Substitutions in a nanobody designed against a Corynebacterium mastitidis bacteriocin

The target was a lactococcin 972 family bacteriocin from Corynebacterium mastitidis.

Target sequence, possibly one domain of the protein: MPTRRKIHRAFIASALSCALVTGGTASALAARVYVDGGTWDYGTNSTHVWSNYHHPSVRHATSAHGKFTAQSGCKGANQWANASAPQRPGVADQSYYRFC

Starting nanobody, numbered sequentially along the chain rather than by an antibody scheme: QVQLVESGGGLVQAGGSLRLSCAASGSTSNVPFMGWYRQAPGKERELVAAINFRGLLFYADSVKGRFTISRDNAKNTVYLQMNSLKPEDTAVYYCNFDVLKSRGGGKMFERYWGKGTPVTVSS

Predicted complex (target, then binder):
């Protein structure tokens, strides 16, 4: 779980402040961004795609679209919504969050 | 949809150079990451080099000092300049673009792959 961090001016621009993470068998591309008043932690590596979202005041959900669609279900305020799935070689994997 | 086309692969003697190109078509308005991977026969696909939209670079230890990744945002193209090639660099090279989209009150992140371009380095 990445550490929580508040950024007062977080918007689409901070979604591009990404850390490259290298793992044992493959590389990872991961990001933690502040968006729509919440924190979105998403990414892929050679084995998995994931999407985690936390919002302090609004109900929310995430999904990760790999070999199957993993869904967090709708979570209440101030709870993490988490989803992770095995990645698809040669096909676009997707990470998504929404309000509900 | 985004389609990626690699080019520039081929047969080269050890010590030689190749420049790979990967051009994207389709909707590519927000691409935070681009990269090159390679896969040799019988081995797992491995990251070779990556570049983010701000120019932050990553290289695998095996290619540092020999390979250079760059991007041309006007052409939606990422390049891999490969110098001082070794037989161990023989592989199929794949590019990827990671695309960020807005969707229905949220955001979506998608990872696209090219079809691959083979590189053979003979001794």
């Amino acid at each position: 779980m990445p550490t929580r961090r508040k950024i007062h001016r977080a918007f689409i621009a901070s979604a591009l402040s990404c850390a490259l993470v290298t793992g044992g068998t493959a590389s990872a591309l991961a990001a933690r961004v502040y968006v729509d008043g919440g924190t979105w932690d998403y990414g892929t590596n050679s084995t998995h795609v994931w999407s985690n979202y936390h919002h302090p005041s609004v109900r929310h959900a995430t999904s990760a679209h790999g070999k199957f669609t993993a869904q967090s279900g709708c979570k209440g305020a101030n709870q993490w919504a988490n989803a992770s799935a095995p990645q698809r070689p040669g096909v676009a994997d997707q990470s998504y969050y929404r309000f509900c | 949809q985004v389609q990626l086309v690699e080019s520039g692969g081929g047969l080269v003697q050890a010590g030689g150079s190749l420049r790979l190109s990967c051009a994207a078509s389709g909707s590519t308005s927000n691409v935070p990451f681009m990269g090159w991977y390679r896969q040799a026969p019988g081995k797992e696909r491995e990251l070779v080099a990556a570049i983010n939209f701000r120019g932050l670079l990553f290289y695998a230890d095996s290619v540092k000092g020999r390979f250079t990744i760059s991007r041309d945002n006007a052409k939606n193209t990422v390049y891999l300049q490969m110098n001082s090639l070794k037989p161990e660099d023989t592989a199929v090279y794949y590019c990827n673009f990671d695309v960020l989209k807005s969707r229905g009150g949220g955001k979506m992140f998608e990872r696209y792959w090219g079809k691959g371009t083979p590189v053979t380095v003979s001794s």

All structures and binding effects described here were predicted from computer models, and none was measured.

Step 1. The starting nanobody served as the first template, the best design so far against which a substitution was judged. Its CDR3 residue Gly105, which only grazed the target's Tyr97 and Phe99, was changed to Ile. The result was a predicted loss, and the template was kept. The variant could not be placed on the target with confidence, so there were no reliable contacts to explain the result. Glycine allows backbone shapes that a β-branched residue such as isoleucine adopts poorly, which may have mattered in this loop.

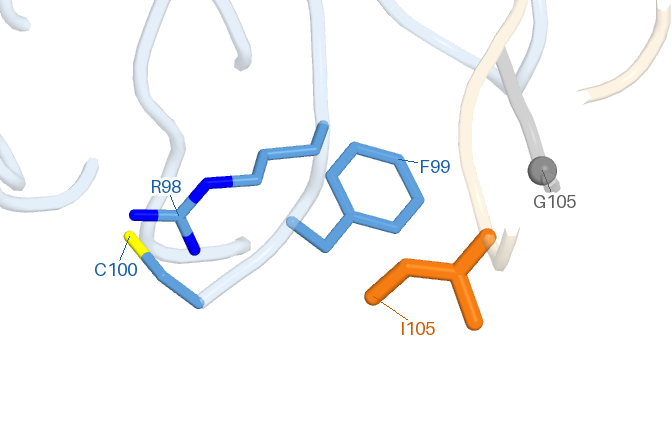
Gly105 to Ile near the target's Arg98, Phe99 and Cys100, with the old side chain in gray, the new one in orange and target residues in blue. Only one of the repeated predictions is pictured each time, with dashes for its possible hydrogen bonds; a bond that most other predictions lack is treated as absent in the text.

Step 2. Further along CDR3, the substitution was Arg111 to His. The arginine had rested against the target's Thr44 and hydrogen-bonded to it, while its backbone paired with that of Asp93. Predicted binding became much stronger, and this variant became the template. Histidine kept the backbone pairing, lay against the target's Tyr42, Thr44, Asp93 and Gln94, and formed a hydrogen bond to Ser95. The nanobody shifted on the target, and its Phe33 left the target's Cys18. A compact ring that can both pack and hydrogen-bond probably fitted between these target strands better than a long, flexible, charged chain.

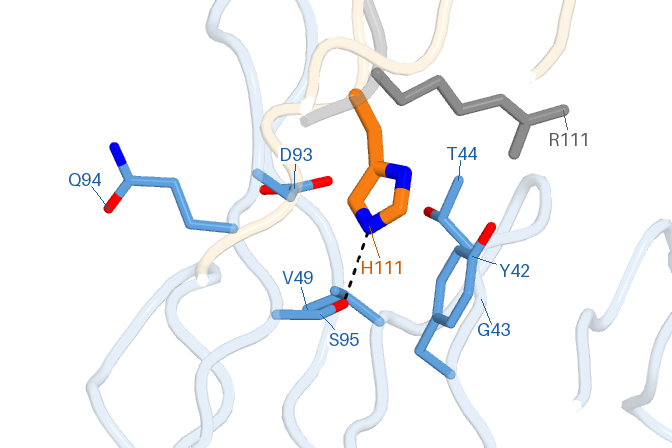
Arg111 to His among the target's Tyr42, Gly43, Thr44, Asp93, Gln94 and Ser95.

Step 3. Met108, a CDR3 residue lying against the target's Gln94 and Tyr96, was changed to Arg. This was predicted to be severely damaging and was not carried forward. Arginine touched Tyr96 and hydrogen-bonded to it, but no longer packed against Gln94. The nanobody's Gly105 gained a backbone pairing with the target's Phe99, yet other hydrogen bonds disappeared: those from the backbone of Arg103 and Gly104 to the target's Tyr96, and that from Glu110 to its Gln94. The charged side chain seemed to suit this surface less well than methionine, and its new bond apparently could not offset the disturbance around it.

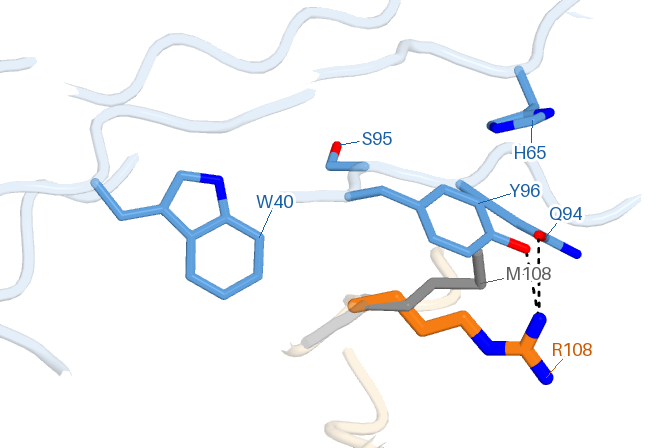
Met108 to Arg beside the target's Gln94, Ser95 and Tyr96.

Step 4. Next came Phe109 to Val, also in CDR3. The phenylalanine had sat against the target's Trp40 and Tyr42, with its backbone hydrogen-bonded to that of Ser95. A predicted gain followed, and the new template carried both Val109 and His111. Valine made the same contacts, so these alone did not explain the improvement. One possibility was that valine, which favors an extended backbone, supported the pairing with the target strand while still offering enough hydrophobic surface to the two aromatic rings.

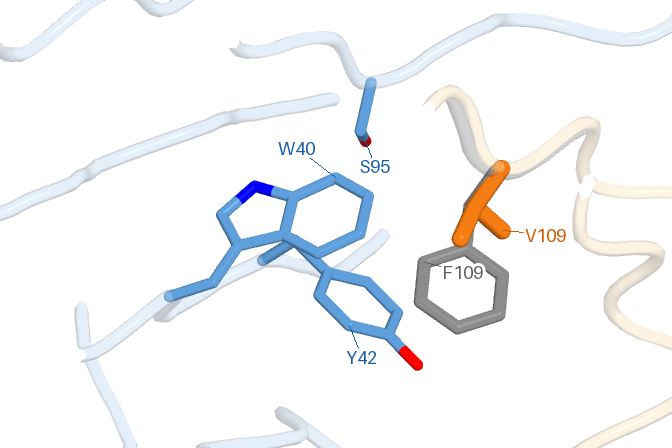
Phe109 to Val with the target's Trp40, Tyr42 and Ser95.

Step 5. Gly105, now in faint contact with the target's Arg98 and Phe99, was changed to Asn. Predicted binding stayed about the same, as did the template. Asparagine leaned on Phe99 and hydrogen-bonded to its backbone. The binding position moved, and the nanobody's Arg103 came to rest against the target's Tyr96, while Gly104 lost its backbone hydrogen bond to that residue. The gains and the loss may simply have cancelled.

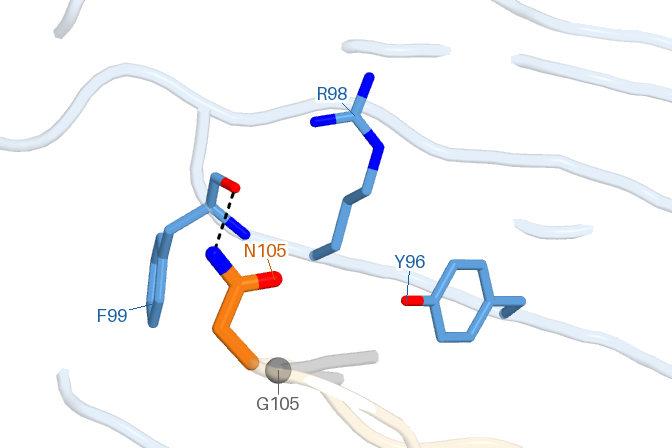
Gly105 to Asn near the target's Tyr96, Arg98 and Phe99.

Step 6. In CDR2, the substitution was Phe58 to Leu. This phenylalanine had touched the target's Thr22 in the starting design but had no consistent partner in the current template. The change was predicted to be tolerated, with no benefit, and was left out. Leucine only brushed the target's Leu29, and the nanobody's Arg103 again settled against Tyr96. The aromatic ring had probably been contributing little.

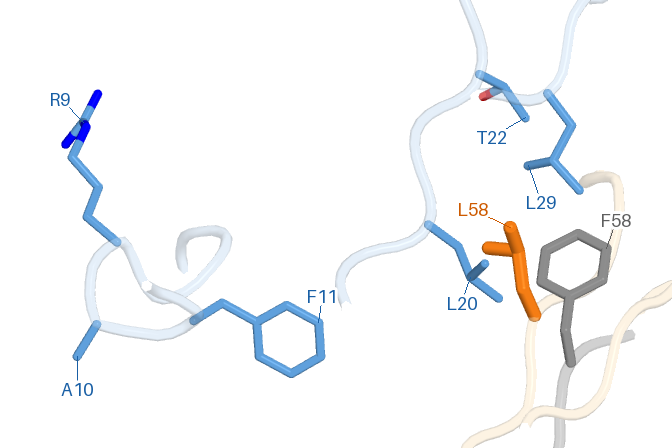
Phe58 to Leu, shown with the target's Phe11, Leu20, Thr22 and Leu29.

Step 7. Leu56, another CDR2 residue without a lasting target contact, was changed to Ile. There was no appreciable predicted effect, so the template retained leucine. Isoleucine found no stable partner either. Rearranging the branches of a hydrophobic side chain presumably made little difference where there was no surface to fit closely.

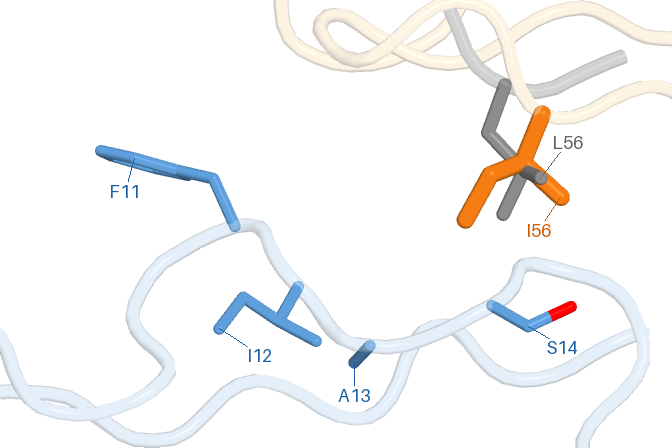
Leu56 to Ile, shown with the target's Phe11, Ile12, Ala13 and Ser14.

Step 8. Back in CDR3, the substitution was Arg103 to Ser, at a residue whose backbone hydrogen-bonded to the target's Tyr96. The prediction was essentially unchanged, and the variant was not adopted. Serine preserved the bond. Because the interaction ran through the main chain, the length and positive charge of arginine appeared to be dispensable.

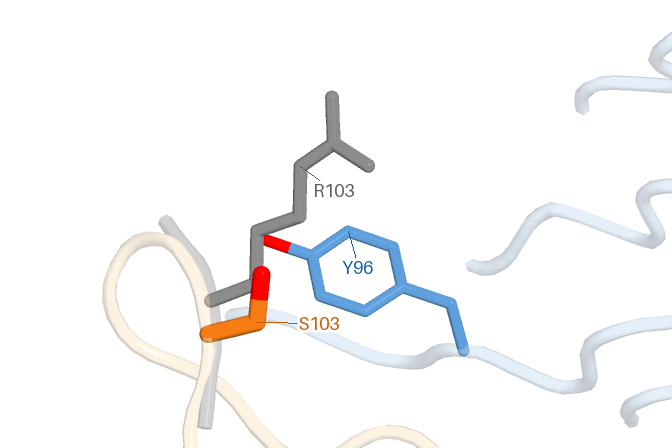
Arg103 to Ser beside the target's Tyr96.

Step 9. With Val109 in place, the substitution His111 to Arg restored the original residue at that position. The histidine had been nestled against the target's Tyr42, Gly43, Thr44 and Gln94, with a hydrogen bond to Ser95 and a backbone pairing with Asp93. Predicted binding was much weaker, so histidine stayed. Arginine kept the pairing but otherwise engaged only Thr44, as it had at the start. The nanobody shifted, its Phe33 returned to the target's Cys18, and its framework residue Trp113 lost contact with Thr44. This mirrored step 2 and supported the inference that the broader fit of histidine mattered, whether position 109 held Phe or Val.

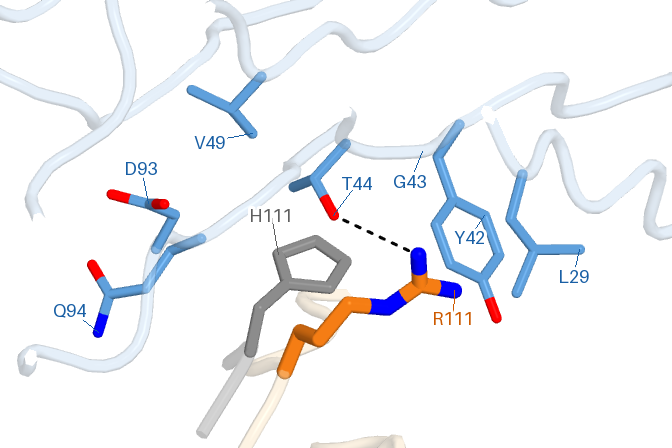
His111 to Arg among the target's Tyr42, Gly43, Thr44, Asp93 and Gln94.

Step 10. Gly106, which skimmed the target's Tyr96, Tyr97 and Arg98 from CDR3, was changed to Tyr. The substitution was predicted to be damaging, and the template kept its glycine. The new ring lay against Tyr96 and Arg98, but the binding position changed, and the nanobody's Arg103 and Gly104 both lost their backbone hydrogen bonds to Tyr96. The added bulk, or the loss of glycine's flexibility, probably disturbed the loop more than the extra packing was worth.

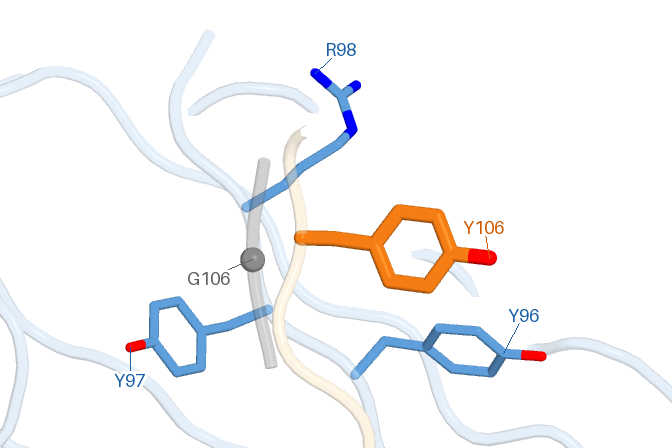
Gly106 to Tyr beside the target's Tyr96, Tyr97 and Arg98.

Step 11. The CDR2 residue Asn52, which had no regular contact with the target, was changed to Asp. This proved neutral in the prediction and was set aside. Aspartate touched the target's Leu16, but a hydrophobic side chain offers a carboxylate neither a hydrogen bond nor an opposite charge, which may be why the contact brought no benefit.

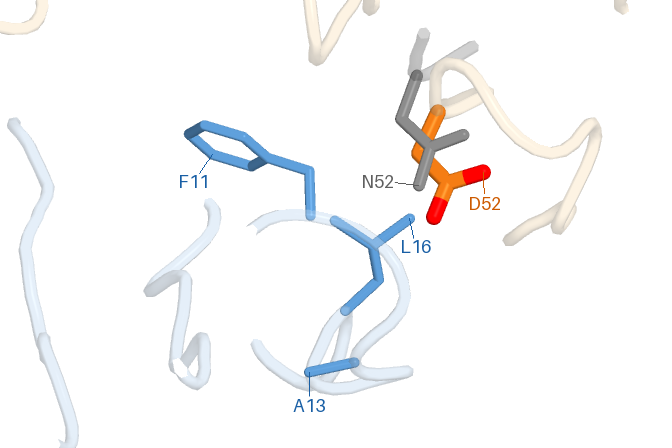
Asn52 to Asp near the target's Phe11, Ala13 and Leu16.

Step 12. The next substitution was Met108 to Tyr, with the methionine still resting on the target's Gln94 and Tyr96. It produced a large predicted loss, leaving the template as it was. Tyrosine touched both of the same residues, but the nanobody moved and its Trp113 came away from the target's Thr44. A rigid ring perhaps could not occupy this site without displacing the rest of the interface. Keeping the same partners did not guarantee keeping the same fit.

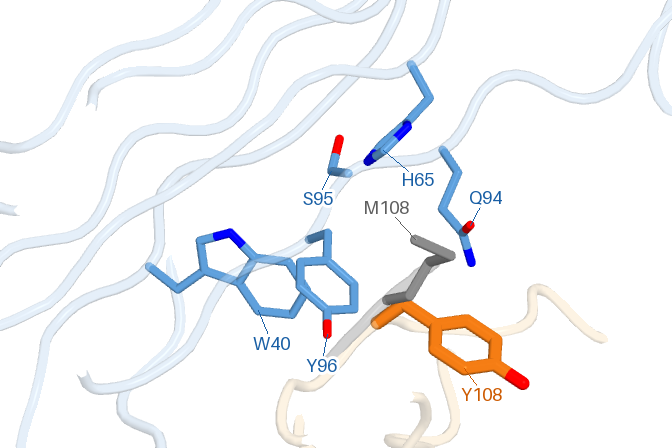
Met108 to Tyr beside the target's Gln94, Ser95 and Tyr96.

Step 13. At the same position against the target's Gln94 and Tyr96, Met108 to His was tried. Predicted binding again fell sharply, and methionine was retained. Histidine reached only Tyr96, and the nanobody's Glu110 lost its hydrogen bond to Gln94. New contacts from its Pro32, Phe33 and Arg103, to the target's Leu16, Cys18 and Tyr96 respectively, did not compensate. Arg, Tyr and His are all more polar than methionine and end in flat, rigid groups, which suggested that this site preferred a slender, pliable, nonpolar chain.

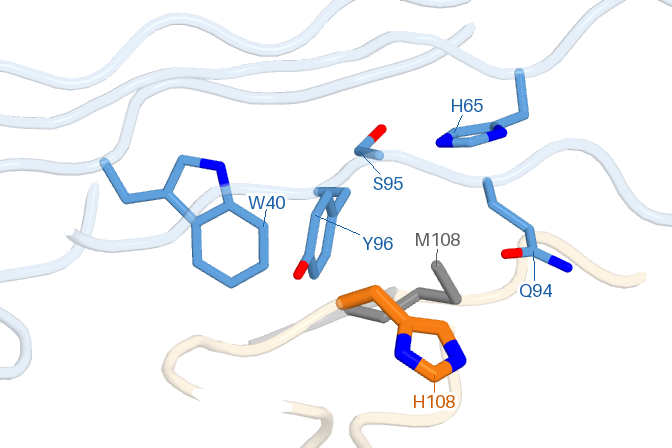
Met108 to His with the target's Gln94, Ser95 and Tyr96.

Step 14. Ala50 in CDR2, only just in reach of the target's Leu29, was changed to Leu. Neither a gain nor a loss was predicted, and the template stood. The longer side chain made a fuller hydrophobic contact with Leu29, but the nanobody's Phe33 lost its own contact with that residue. One hydrophobic partner had apparently just replaced another.

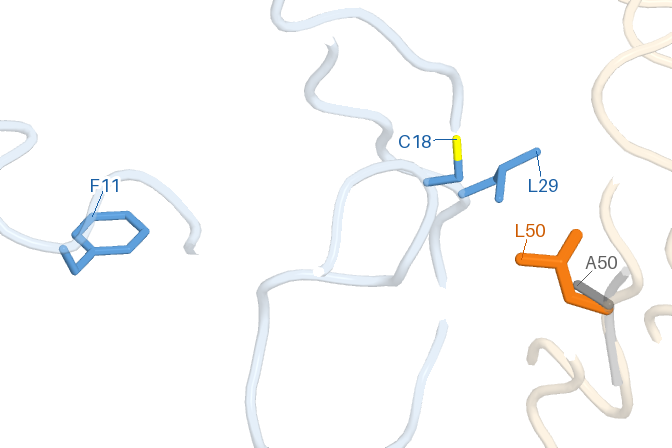
Ala50 to Leu near the target's Phe11, Cys18 and Leu29.

Step 15. Gly105, still at the margin of the target's Arg98 and Phe99, was changed to Trp. The substitution was predicted to be tolerated but gave no advantage, so it was not kept. Tryptophan paired with Phe99 through the backbone. As with Asn, the nanobody's Arg103 gained contact with the target's Tyr96 and Gly104 lost its hydrogen bond there. Since so large a residue was accepted, size alone was unlikely to explain the loss with Ile in step 1. Branching next to the backbone remained a candidate, although Ile had been tested on a different template.

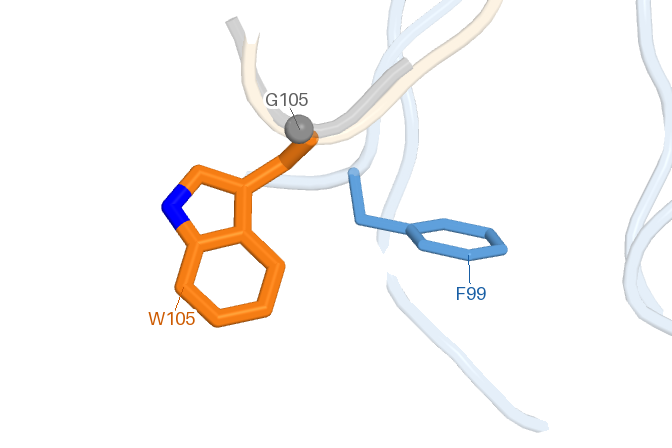
Gly105 to Trp beside the target's Phe99.

Step 16. Phe58, still lacking a consistent target partner in CDR2, was changed to Trp. Predicted binding held level, and the template was unchanged. The larger ring also failed to engage the target steadily, although the nanobody's Arg103 once more lay against Tyr96. With Leu and Trp both neutral, this position seemed to lie outside the part of the interface that mattered.

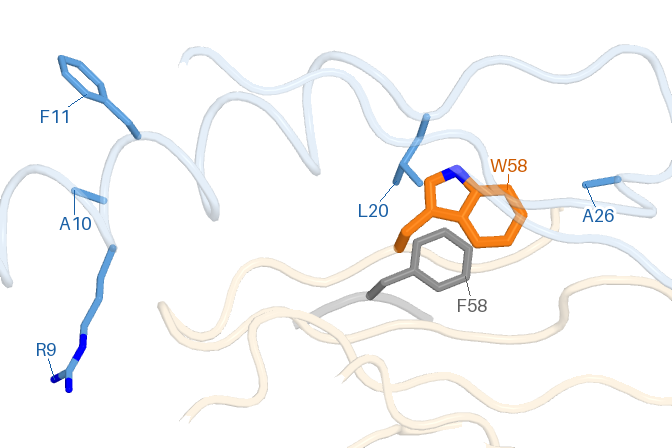
Phe58 to Trp, shown with the target's Arg9, Ala10, Phe11, Leu20 and Ala26.

The best design overall was the template from step 4, which carried Arg111 to His and Phe109 to Val. Its interface was modelled with confidence, and its predicted binding was much stronger than that of the starting nanobody.

Final sequence: QVQLVESGGGLVQAGGSLRLSCAASGSTSNVPFMGWYRQAPGKERELVAAINFRGLLFYADSVKGRFTISRDNAKNTVYLQMNSLKPEDTAVYYCNFDVLKSRGGGKMVEHYWGKGTPVTVSS

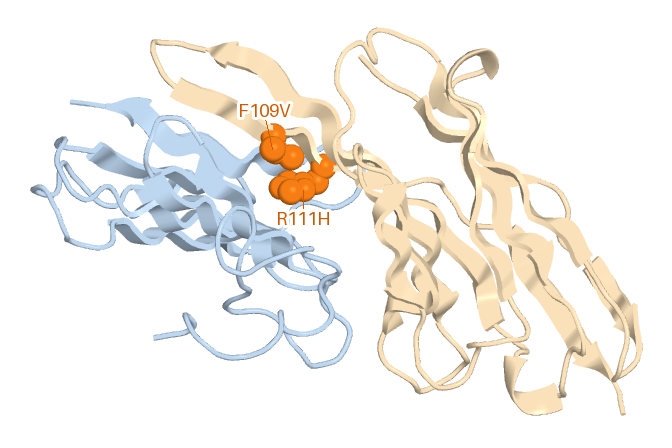
The whole final complex, with the target in pale blue, the nanobody in pale orange and the side chains that differ from the start as orange spheres.

Taken together, the predictions favored a CDR3 lying along the target's strand from Asp93 to Tyr97, with the backbones of nanobody residues 107, 109 and 111 paired to Tyr97, Ser95 and Asp93. They favored a compact, hydrogen-bonding histidine at 111, set among the target's Tyr42, Thr44 and Gln94, and a small hydrophobic valine at 109, against Trp40 and Tyr42. At 108 they favored flexible, nonpolar methionine across Gln94 and Tyr96.

Other nanobody residues supported the modelled interface but were never varied. Lys107 lay against the target's Val35, Trp40 and Tyr97 and formed a salt bridge with Asp36, while Glu110 hydrogen-bonded to Gln94. Leu100, Tyr112 and Trp113 touched the target's Trp40, Ala92 and Thr44, respectively. Phe33 and Tyr37 met its Leu29, and Arg45 made a backbone hydrogen bond to its Ser27.

The substitutions tried in CDR2 and at 103 made little predicted difference, and position 105 accepted Asn or Trp without benefit. The predictions argued against Arg at 111, against Arg, Tyr or His at 108, and against Tyr at 106 or, on the starting design, Ile at 105. Above all, they favored side chains that fitted the target's strands without unsettling the neighboring CDR3 contacts.